# Side-chain replacements in a minibinder against a PRC-barrel protein

The target site, on a PRC-barrel domain-containing protein from Mycolicibacterium, poses a problem of mixed chemistry. Nonpolar side chains lie among charged groups, small polar residues and loops, so a binder has to cover greasy surface without stranding polar groups away from water.

Target sequence: MTEPSELAAAQAPAVALESVRVAGLLDGKRYAVLGVGMRSLDGSGEVPVVTIYNYTDDLAVEVLVDVEAREVLAVSAATAIPALAAAEQDRALDIVRRDGRLTESGVEVDTGTGNIVEEVNFGDPRHGHRLVDLRFGPRQHRVPTAFAVVDLSAEELVRVGLLPLES

The starting design is a helical minibinder of 71 residues: SIIKETLKIFSESEDEEKREFAKEMIEFMEKYGITPGIVDAYIKMGGKLLINPKASEQMKKLYEKYKELTQ

Predicted complex (target, then binder):
């Protein structure tokens, strides 16, 4: 039996995206739903929160949704940088794979795991972009043997390189 | 980004008030992790975008000043 919160979480993205308020921020833009969480409201229990990233404008929004009423309760800029979503990691890995240099060097690109890069100098042309720092390594070792930085906002591979083997 | 370009122009302006605004806005953005995308959306929505509550009052003041300097 599906829990009510699981059903609400499944329906929340559609409610968010149908809203005129949210559409005004996303119309004509490249964006993705990064995930759905739950947020406690005073006296109202928990409601779904849809996190959406707009790669065109580099804006993360949180959308609180009342699924039963099919209403958006609030739209806010995310107060924290959203964590890397699985689909975003897959897109970043595809960019690395299409580049080819790590594959040609023998790196298993599918082993890559990433984190969002949070600190970039204000003067950097990529300041504010959705940047992913990927690390690649053999499964039997936890030391990365390669790295890549991907700019998901520009859909570009920024840097790529091999790391020295210590043994 | 509209604000990113505006701040670059203001930082190089002969108008001291614009240079001071640019400095204040950049410091504010760094202090609260407010990105150019958030500022642009805030401006596009006429100040109606909810943001970090700790930054909200200062953002409103900076938005009013921005409107003065770009009129």
């Amino acid at each position: 039996m599906t829990e009510p919160s699981e059903l609400a979480a499944a329906q929340a993205p559609a409610v968010a995206l149908e809203s005129v308020r949210v559409a005004g921020l996303l119309d004509g833009k490249r964006y993705a739903v990064l995930g759905v969480g739950m947020r406690s409201l005073d006296g109202s229990g928990e409601v779904p929160v849809v996190t959406i990233y707009n790669y065109t404008d580099d804006l993360a929004v949180e959308v609180l949704v009342d699924v039963e009423a099919r209403e958006v309760l609030a739209v806010s800029a995310a107060t924290a940088i959203p964590a890397l979503a699985a689909a975003e990691q897959d897109r970043a890995l595809d960019i690395v794979r299409r580049d080819g240099r790590l594959t040609e060097s023998g790196v298993e690109v599918d082993t890559g795991t990433g984190n969002i890069v949070e600190e970039v100098n204000f003067g950097d042309p990529r300041h504010g972009h959705r940047l992913v720092d990927l690390r690649f390594g053999p499964r039997q070792h936890r030391v990365p043997t390669a790295f890549a930085v991907v700019d998901l906002s520009a859909e570009e591979l920024v840097r790529v390189g091999l790391l020295p083997l210590e043994s | 980004s509209i604000i990113k370009e505006t701040l670059k122009i203001f930082s190089e302006s002969e108008d001291e008030e614009k240079r001071e605004f640019a400095k204040e806005m950049i410091e504010f953005m760094e202090k609260y992790g407010i990105t150019p995308g958030i500022v642009d959306a805030y401006i596009k929505m006429g100040g109606k975008l909810l943001i970090n509550p700790k930054a909200s009052e200062q953002m409103k003041k900076l938005y009013e000043k921005y409107k003065e300097l770009t009129q």

All structures and binding outcomes here come from computation, and none from experiment. Each mutant is made from the best design so far and compared with it.

## I26E

Binder I26, in helix 2, rests against target F122. Glutamate here is predicted to diminish binding. The mutant has no reliably modelled placement, plausibly because a carboxylate is a poor partner for a nonpolar ring.

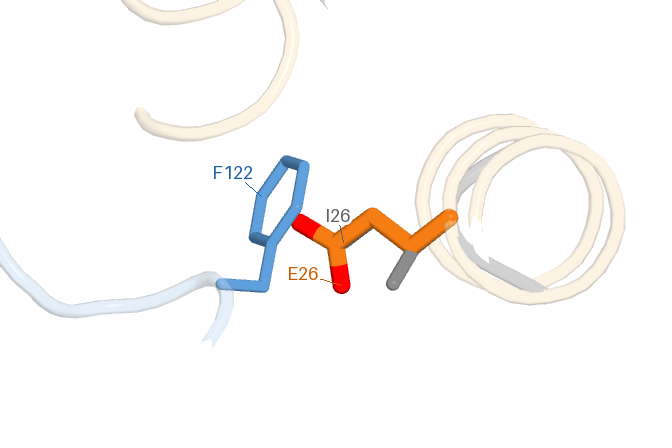
I26E near target F122, overlaid on the earlier design's pose, with the old side chain gray, the new one orange and target residues blue. Throughout, dashed lines are the polar contacts of just the one model drawn; the text follows the consensus of the predictions, so the two can differ.

## I38Y

In helix 3, binder I38 lies against target L59 and A77. Replacement with tyrosine is predicted to diminish binding. The bound arrangement becomes uncertain, and the large phenol ring may not fit the space that isoleucine fills.

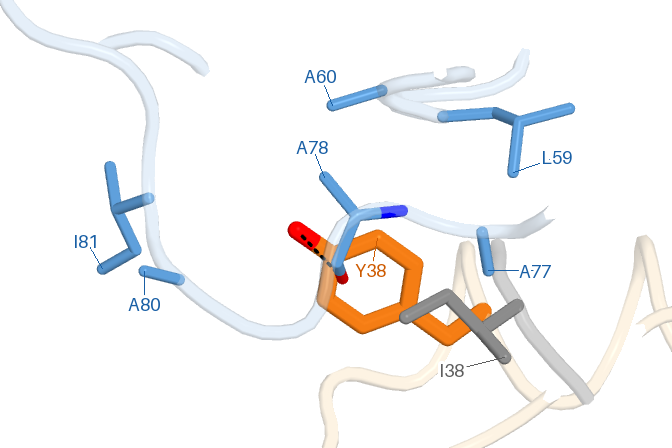
I38Y with nearby target residues, including L59, A77 and I81.

## K4R

Binder K4, in helix 1, grazes the target loop residues F122, D124, P125 and H127. Predicted binding is essentially unchanged with arginine. R4 keeps only a faint contact with H127, and the two long, positive side chains appear interchangeable at this stage. The starting design is retained.

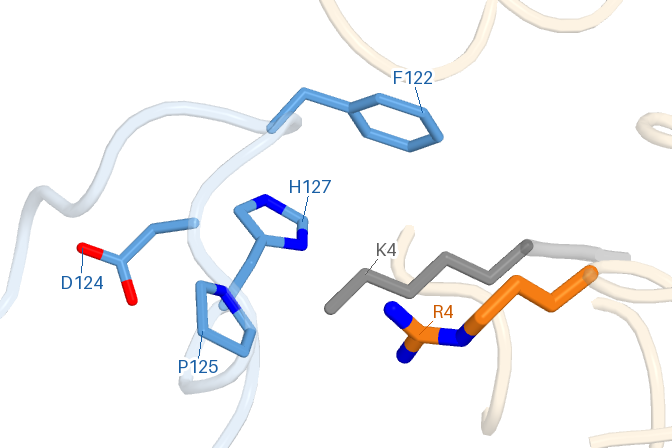
K4R beside target F122, D124, P125 and H127.

## M45Q

Binder M45, in helix 3, contacts target L25. Glutamine is predicted to boost binding greatly, and this mutant becomes the best design so far.

Q45 still lies against L25. Elsewhere, binder N52 gains contact with target T79, binder K44 loses its hydrogen bond to the target G24 backbone, and binder L49 leaves target S76. These shifts do not readily explain so large a gain. One possibility is that the position is partly exposed, suiting a side chain with methionine's reach but a neutral, polar tip.

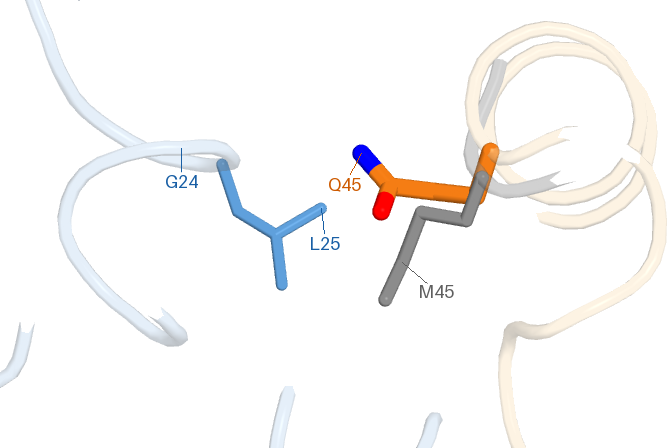
M45Q beside target G24 and L25.

## E30K, A41V and N52D

Binder E30, in helix 2, has no consistent target contact, while A41 in helix 3 touches target L59 and the loop residue N52 touches target T79. Together, the replacements are predicted to boost binding, and all three are carried forward.

V41 reaches target D57 as well as L59, K30 brushes target F122, and D52 only skims target A77 and T79. Binder L49 also gains contact with A77. Valine's extra methyl groups probably fill the interface better, although their contribution is not isolated.

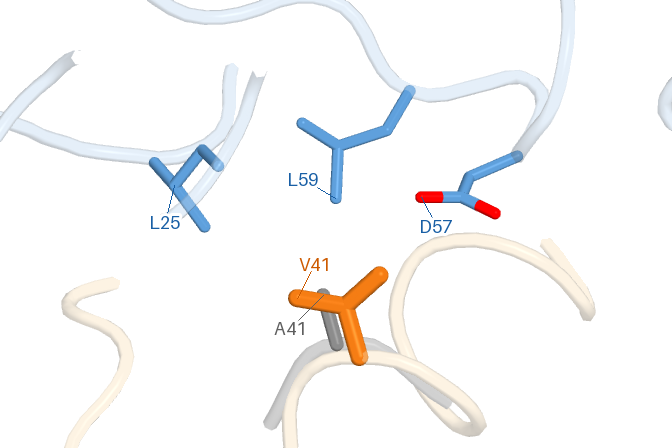
A41V among target L25, D57 and L59.

## K44R and L50N

Binder K44, in helix 3, sits near target K29, another positive charge. The binder loop residue L50 touches target S76 and forms a backbone-to-backbone hydrogen bond with target A77. A boost in binding is predicted for this pair, which joins the best design so far.

R44 remains near K29 but forms a salt bridge with target D57. N50 keeps leucine's interactions and adds a hydrogen bond to the target V75 backbone, while binder I38 picks up contact with target L59. Either new polar interaction could account for the gain.

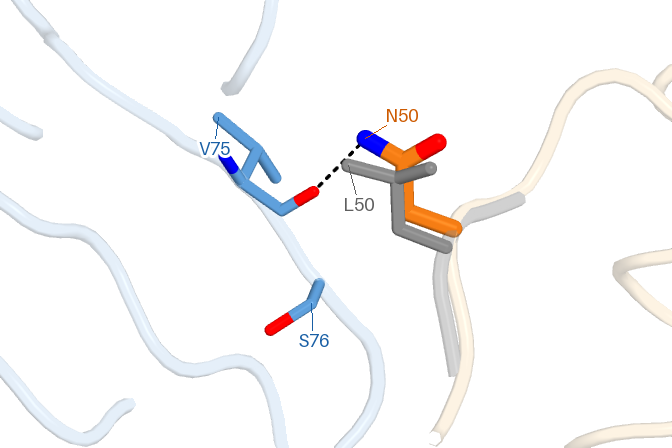
L50N beside target V75 and S76.

## K4Y, I26M and Y32H

Binder K4 now hydrogen-bonds to the backbone of target D124 and P125. In binder helix 2, I26 contacts target F122 and Y32 grazes target T79. The three replacements are predicted to diminish binding sharply. No dependable complex emerges. Loss of lysine's hydrogen bonds is a plausible cause, but the other two changes may contribute.

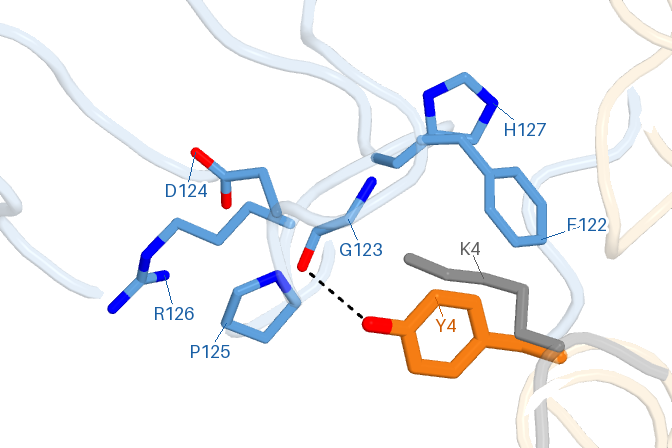
K4Y beside the target loop from F122 to H127.

## T35K and R44Y

The binder loop residue T35 lightly touches target D58, and binder R44 pairs with target D57 close to K29. For this mutant, binding is predicted to diminish greatly. Its position on the target is unresolved. Tyrosine cannot form the salt bridge, and either new side chain could crowd the interface.

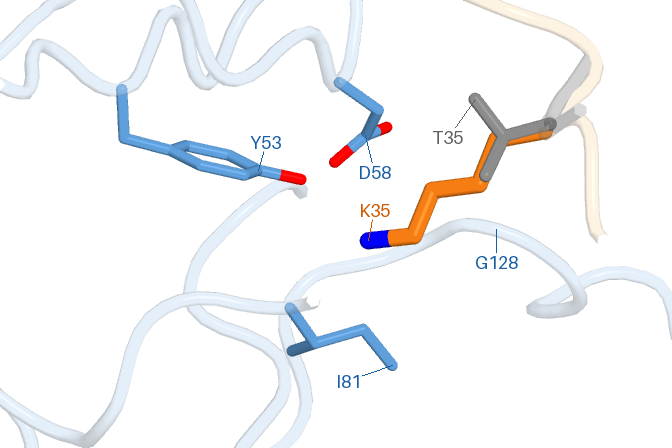
T35K with target Y53, D58, I81 and G128.

## Q45V

Binder Q45 lies against target L25. Valine in its place is predicted to diminish binding. V45 makes no lasting contact with the target, suggesting that this short, branched side chain cannot span the gap to L25.

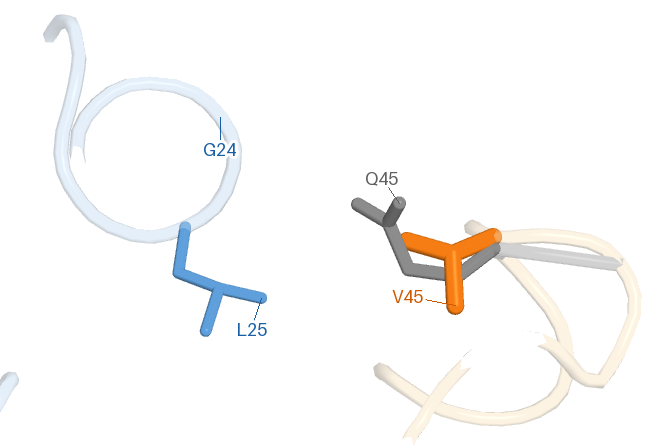
Q45V beside target G24 and L25.

## G33S and Q45R

Binder G33, in a loop, skims target T79, and binder Q45 contacts target L25. Replacing both is predicted to diminish binding severely. The complex cannot be modelled with confidence. Arginine's size and charge may be unwelcome beside leucine, or the loop may need glycine's backbone freedom.

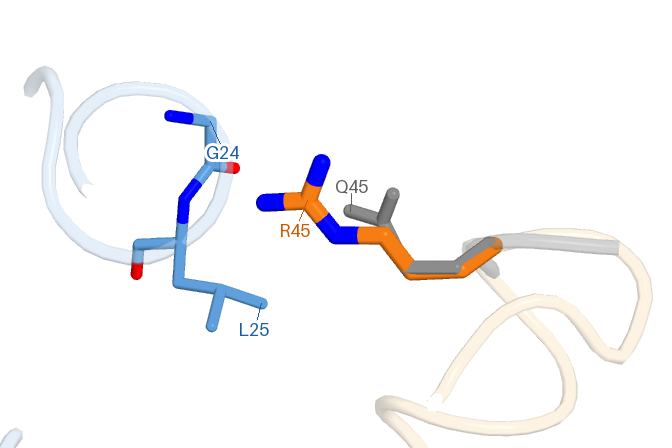
Q45R near target G24 and L25, overlaid on the earlier design's pose.

## V41A, N50P and S56T

Binder V41 touches target D57 and L59, and binder N50 engages the target strand from V75 to A77. S56, in binder helix 4, has no regular partner on the target. The combination is predicted to diminish binding.

A41 keeps L59 but loses D57. P50 retains the S76 contact and the backbone bond with A77 but loses the hydrogen bond to V75, and T56 remains unengaged. The losses at positions 41 and 50 are the likely causes, though their shares cannot be separated.

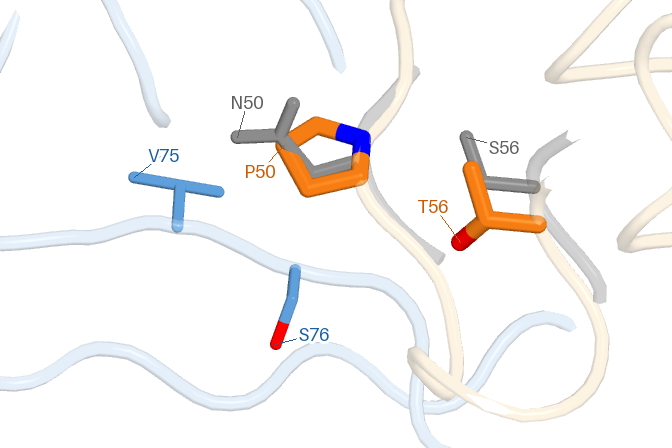
N50P and S56T, with target V75 and S76.

## L7F, R44S and N50D

Binder L7, in helix 1, brushes target F122. Binder R44 pairs with target D57, and N50 engages target V75 through A77. These replacements leave predicted binding about level, and none is kept.

F7 makes fuller contact with F122, S44 disengages from the target, and D50 loses only the V75 hydrogen bond. Binder K4 trades its backbone partner at target D124 for H127. Aromatic contact and relief of repulsion from target K29 may offset the losses. In this setting, neither the salt bridge nor the V75 bond appears essential.

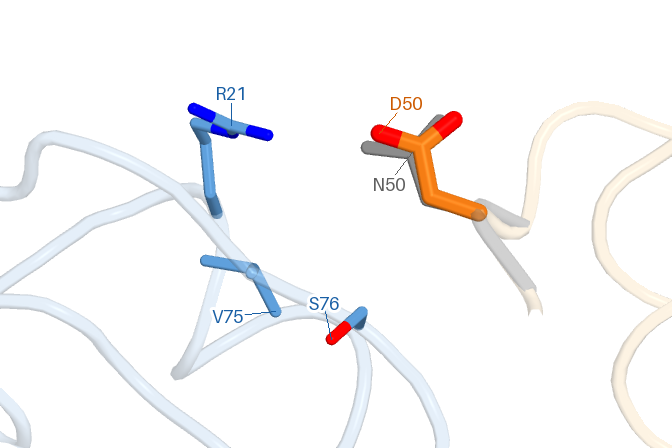
N50D with target R21, V75 and S76.

## R44Q and D52Q

Binder R44 forms the salt bridge with target D57, while binder D52 grazes target T79. With glutamine at both positions, binding is predicted to diminish. Q44 only skims target K29 and D57, and Q52 lies more fully against T79. That added contact probably fails to make up for the lost charge pair.

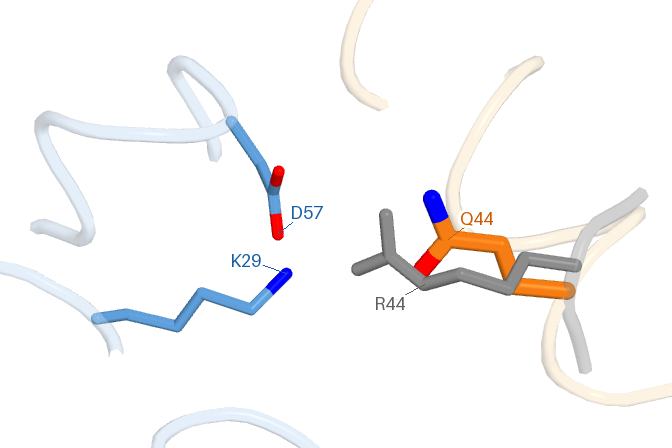
R44Q beside target K29 and D57.

## I38V and L49S

Binder I38 contacts target L59 and A77, and the binder loop residue L49 now contacts target L25 and A77. Shortening both side chains is predicted to diminish binding greatly. The mutant has no trustworthy bound geometry, probably because too little nonpolar bulk remains to cover this patch.

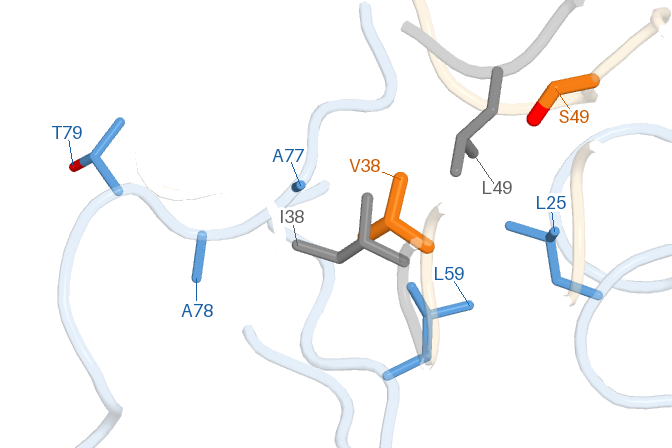
I38V and L49S among target L25, L59, A77, A78 and T79.

## K4D

Binder K4 donates hydrogen bonds to the backbone of target D124 and P125. Aspartate alone is predicted to diminish binding sharply. D4 instead touches target F122 and hydrogen-bonds to target H127, while binder K30 loses its contact with F122. A short, negative side chain cannot donate to backbone carbonyls and may be repelled by D124, which would explain why arginine is tolerated earlier and aspartate is not.

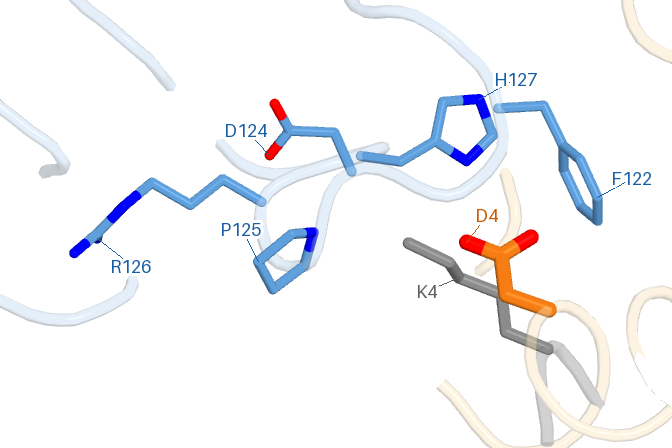
K4D with target F122, D124, P125, R126 and H127.

## L7F, I34E and L49Y

Binder L7 and the loop residue I34 make glancing contacts with target F122 and T79, respectively, and binder L49 rests against target L25 and A77. Greatly diminished binding is predicted for this mutant. Its contacts cannot be assigned reliably. Because L7F is tolerated in another combination, the new charge at 34 or the bulky ring at 49 is the likelier cause.

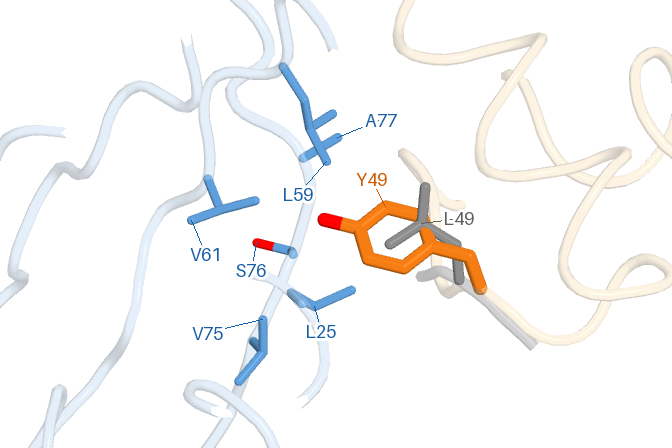
L49Y among target residues including L25, L59, V61 and A77.

## I38G and L49R

Between them, binder I38 and L49 cover target L25, L59 and A77. This pair of replacements is predicted to diminish binding severely. No well-defined complex results. Glycine removes a nonpolar side chain and may loosen helix 3, while arginine would bring a charge onto greasy surface.

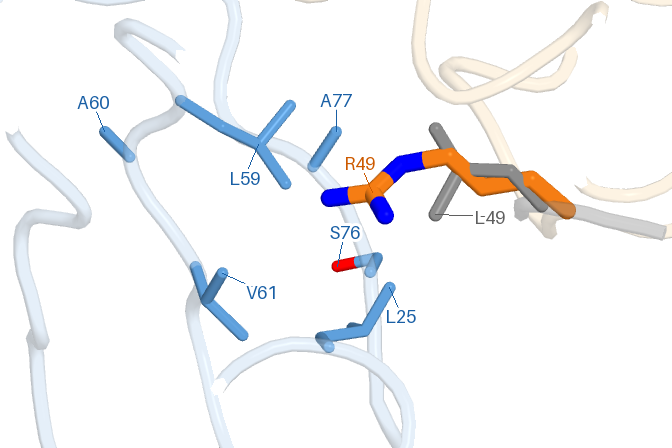
L49R overlaid on the earlier design's pose, near target residues including L25, L59 and A77.

## I38E

Binder I38 sits against target L59 and A77. Glutamate, with no accompanying replacement, is predicted to diminish binding greatly. The binder's placement is again uncertain. The likely cost is stripping water from a carboxylate between side chains that offer it no polar partner.

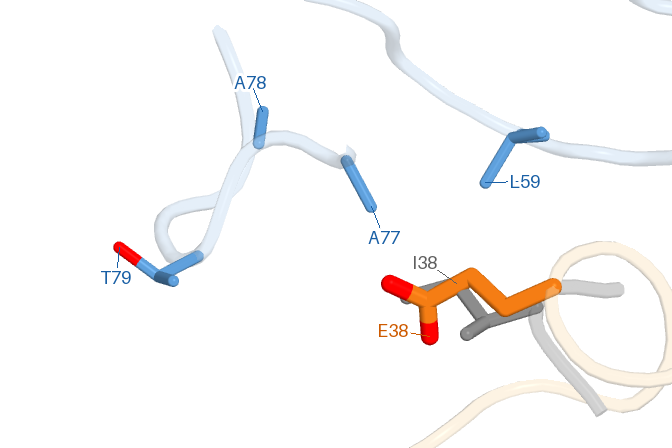
I38E beside target L59, A77, A78 and T79.

## The design with E30K, A41V, K44R, M45Q, L50N and N52D

The best design overall carries these six replacements. It is predicted to bind far better than the starting design, and its interface is modelled with confidence.

Final sequence: SIIKETLKIFSESEDEEKREFAKEMIEFMKKYGITPGIVDVYIRQGGKLNIDPKASEQMKKLYEKYKELTQ

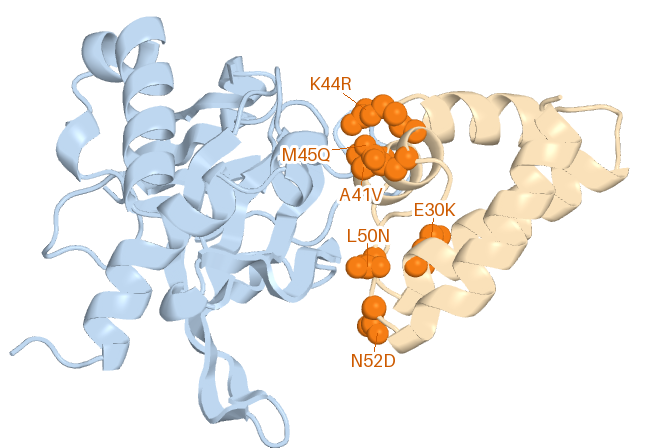
The final complex, with the target pale blue, the binder pale orange and side chains that differ from the start as orange spheres.

## What the predictions favor

Over target L25, L59 and A77, the predictions favor medium-sized aliphatic side chains, supplied by binder I38, V41 and L49. The evidence is most direct at 38, where tyrosine and glutamate each diminish predicted binding. A second nonpolar contact places binder I26, M29 and K30 against target F122, with binder P36 against target H127.

Polar residues complete the interface. Binder position 45 does best with glutamine, which is neutral and long enough to reach target L25. Position 4 favors a long, positive hydrogen-bond donor for the backbone of target D124 and P125. Binder R44 pairs with target D57, and N50 hydrogen-bonds to the target strand at V75 and A77. These two are favored together, although a mutant that replaces both and adds F7 does about as well.

The predictions argue against acidic residues at binder positions 4, 26 and 38, a large ring at 38 and a short, branched side chain at 45. With less certainty, since the evidence comes from combined replacements, they also disfavor a smaller residue at 38, arginine at 45, and polar, charged or aromatic substitutes for L49.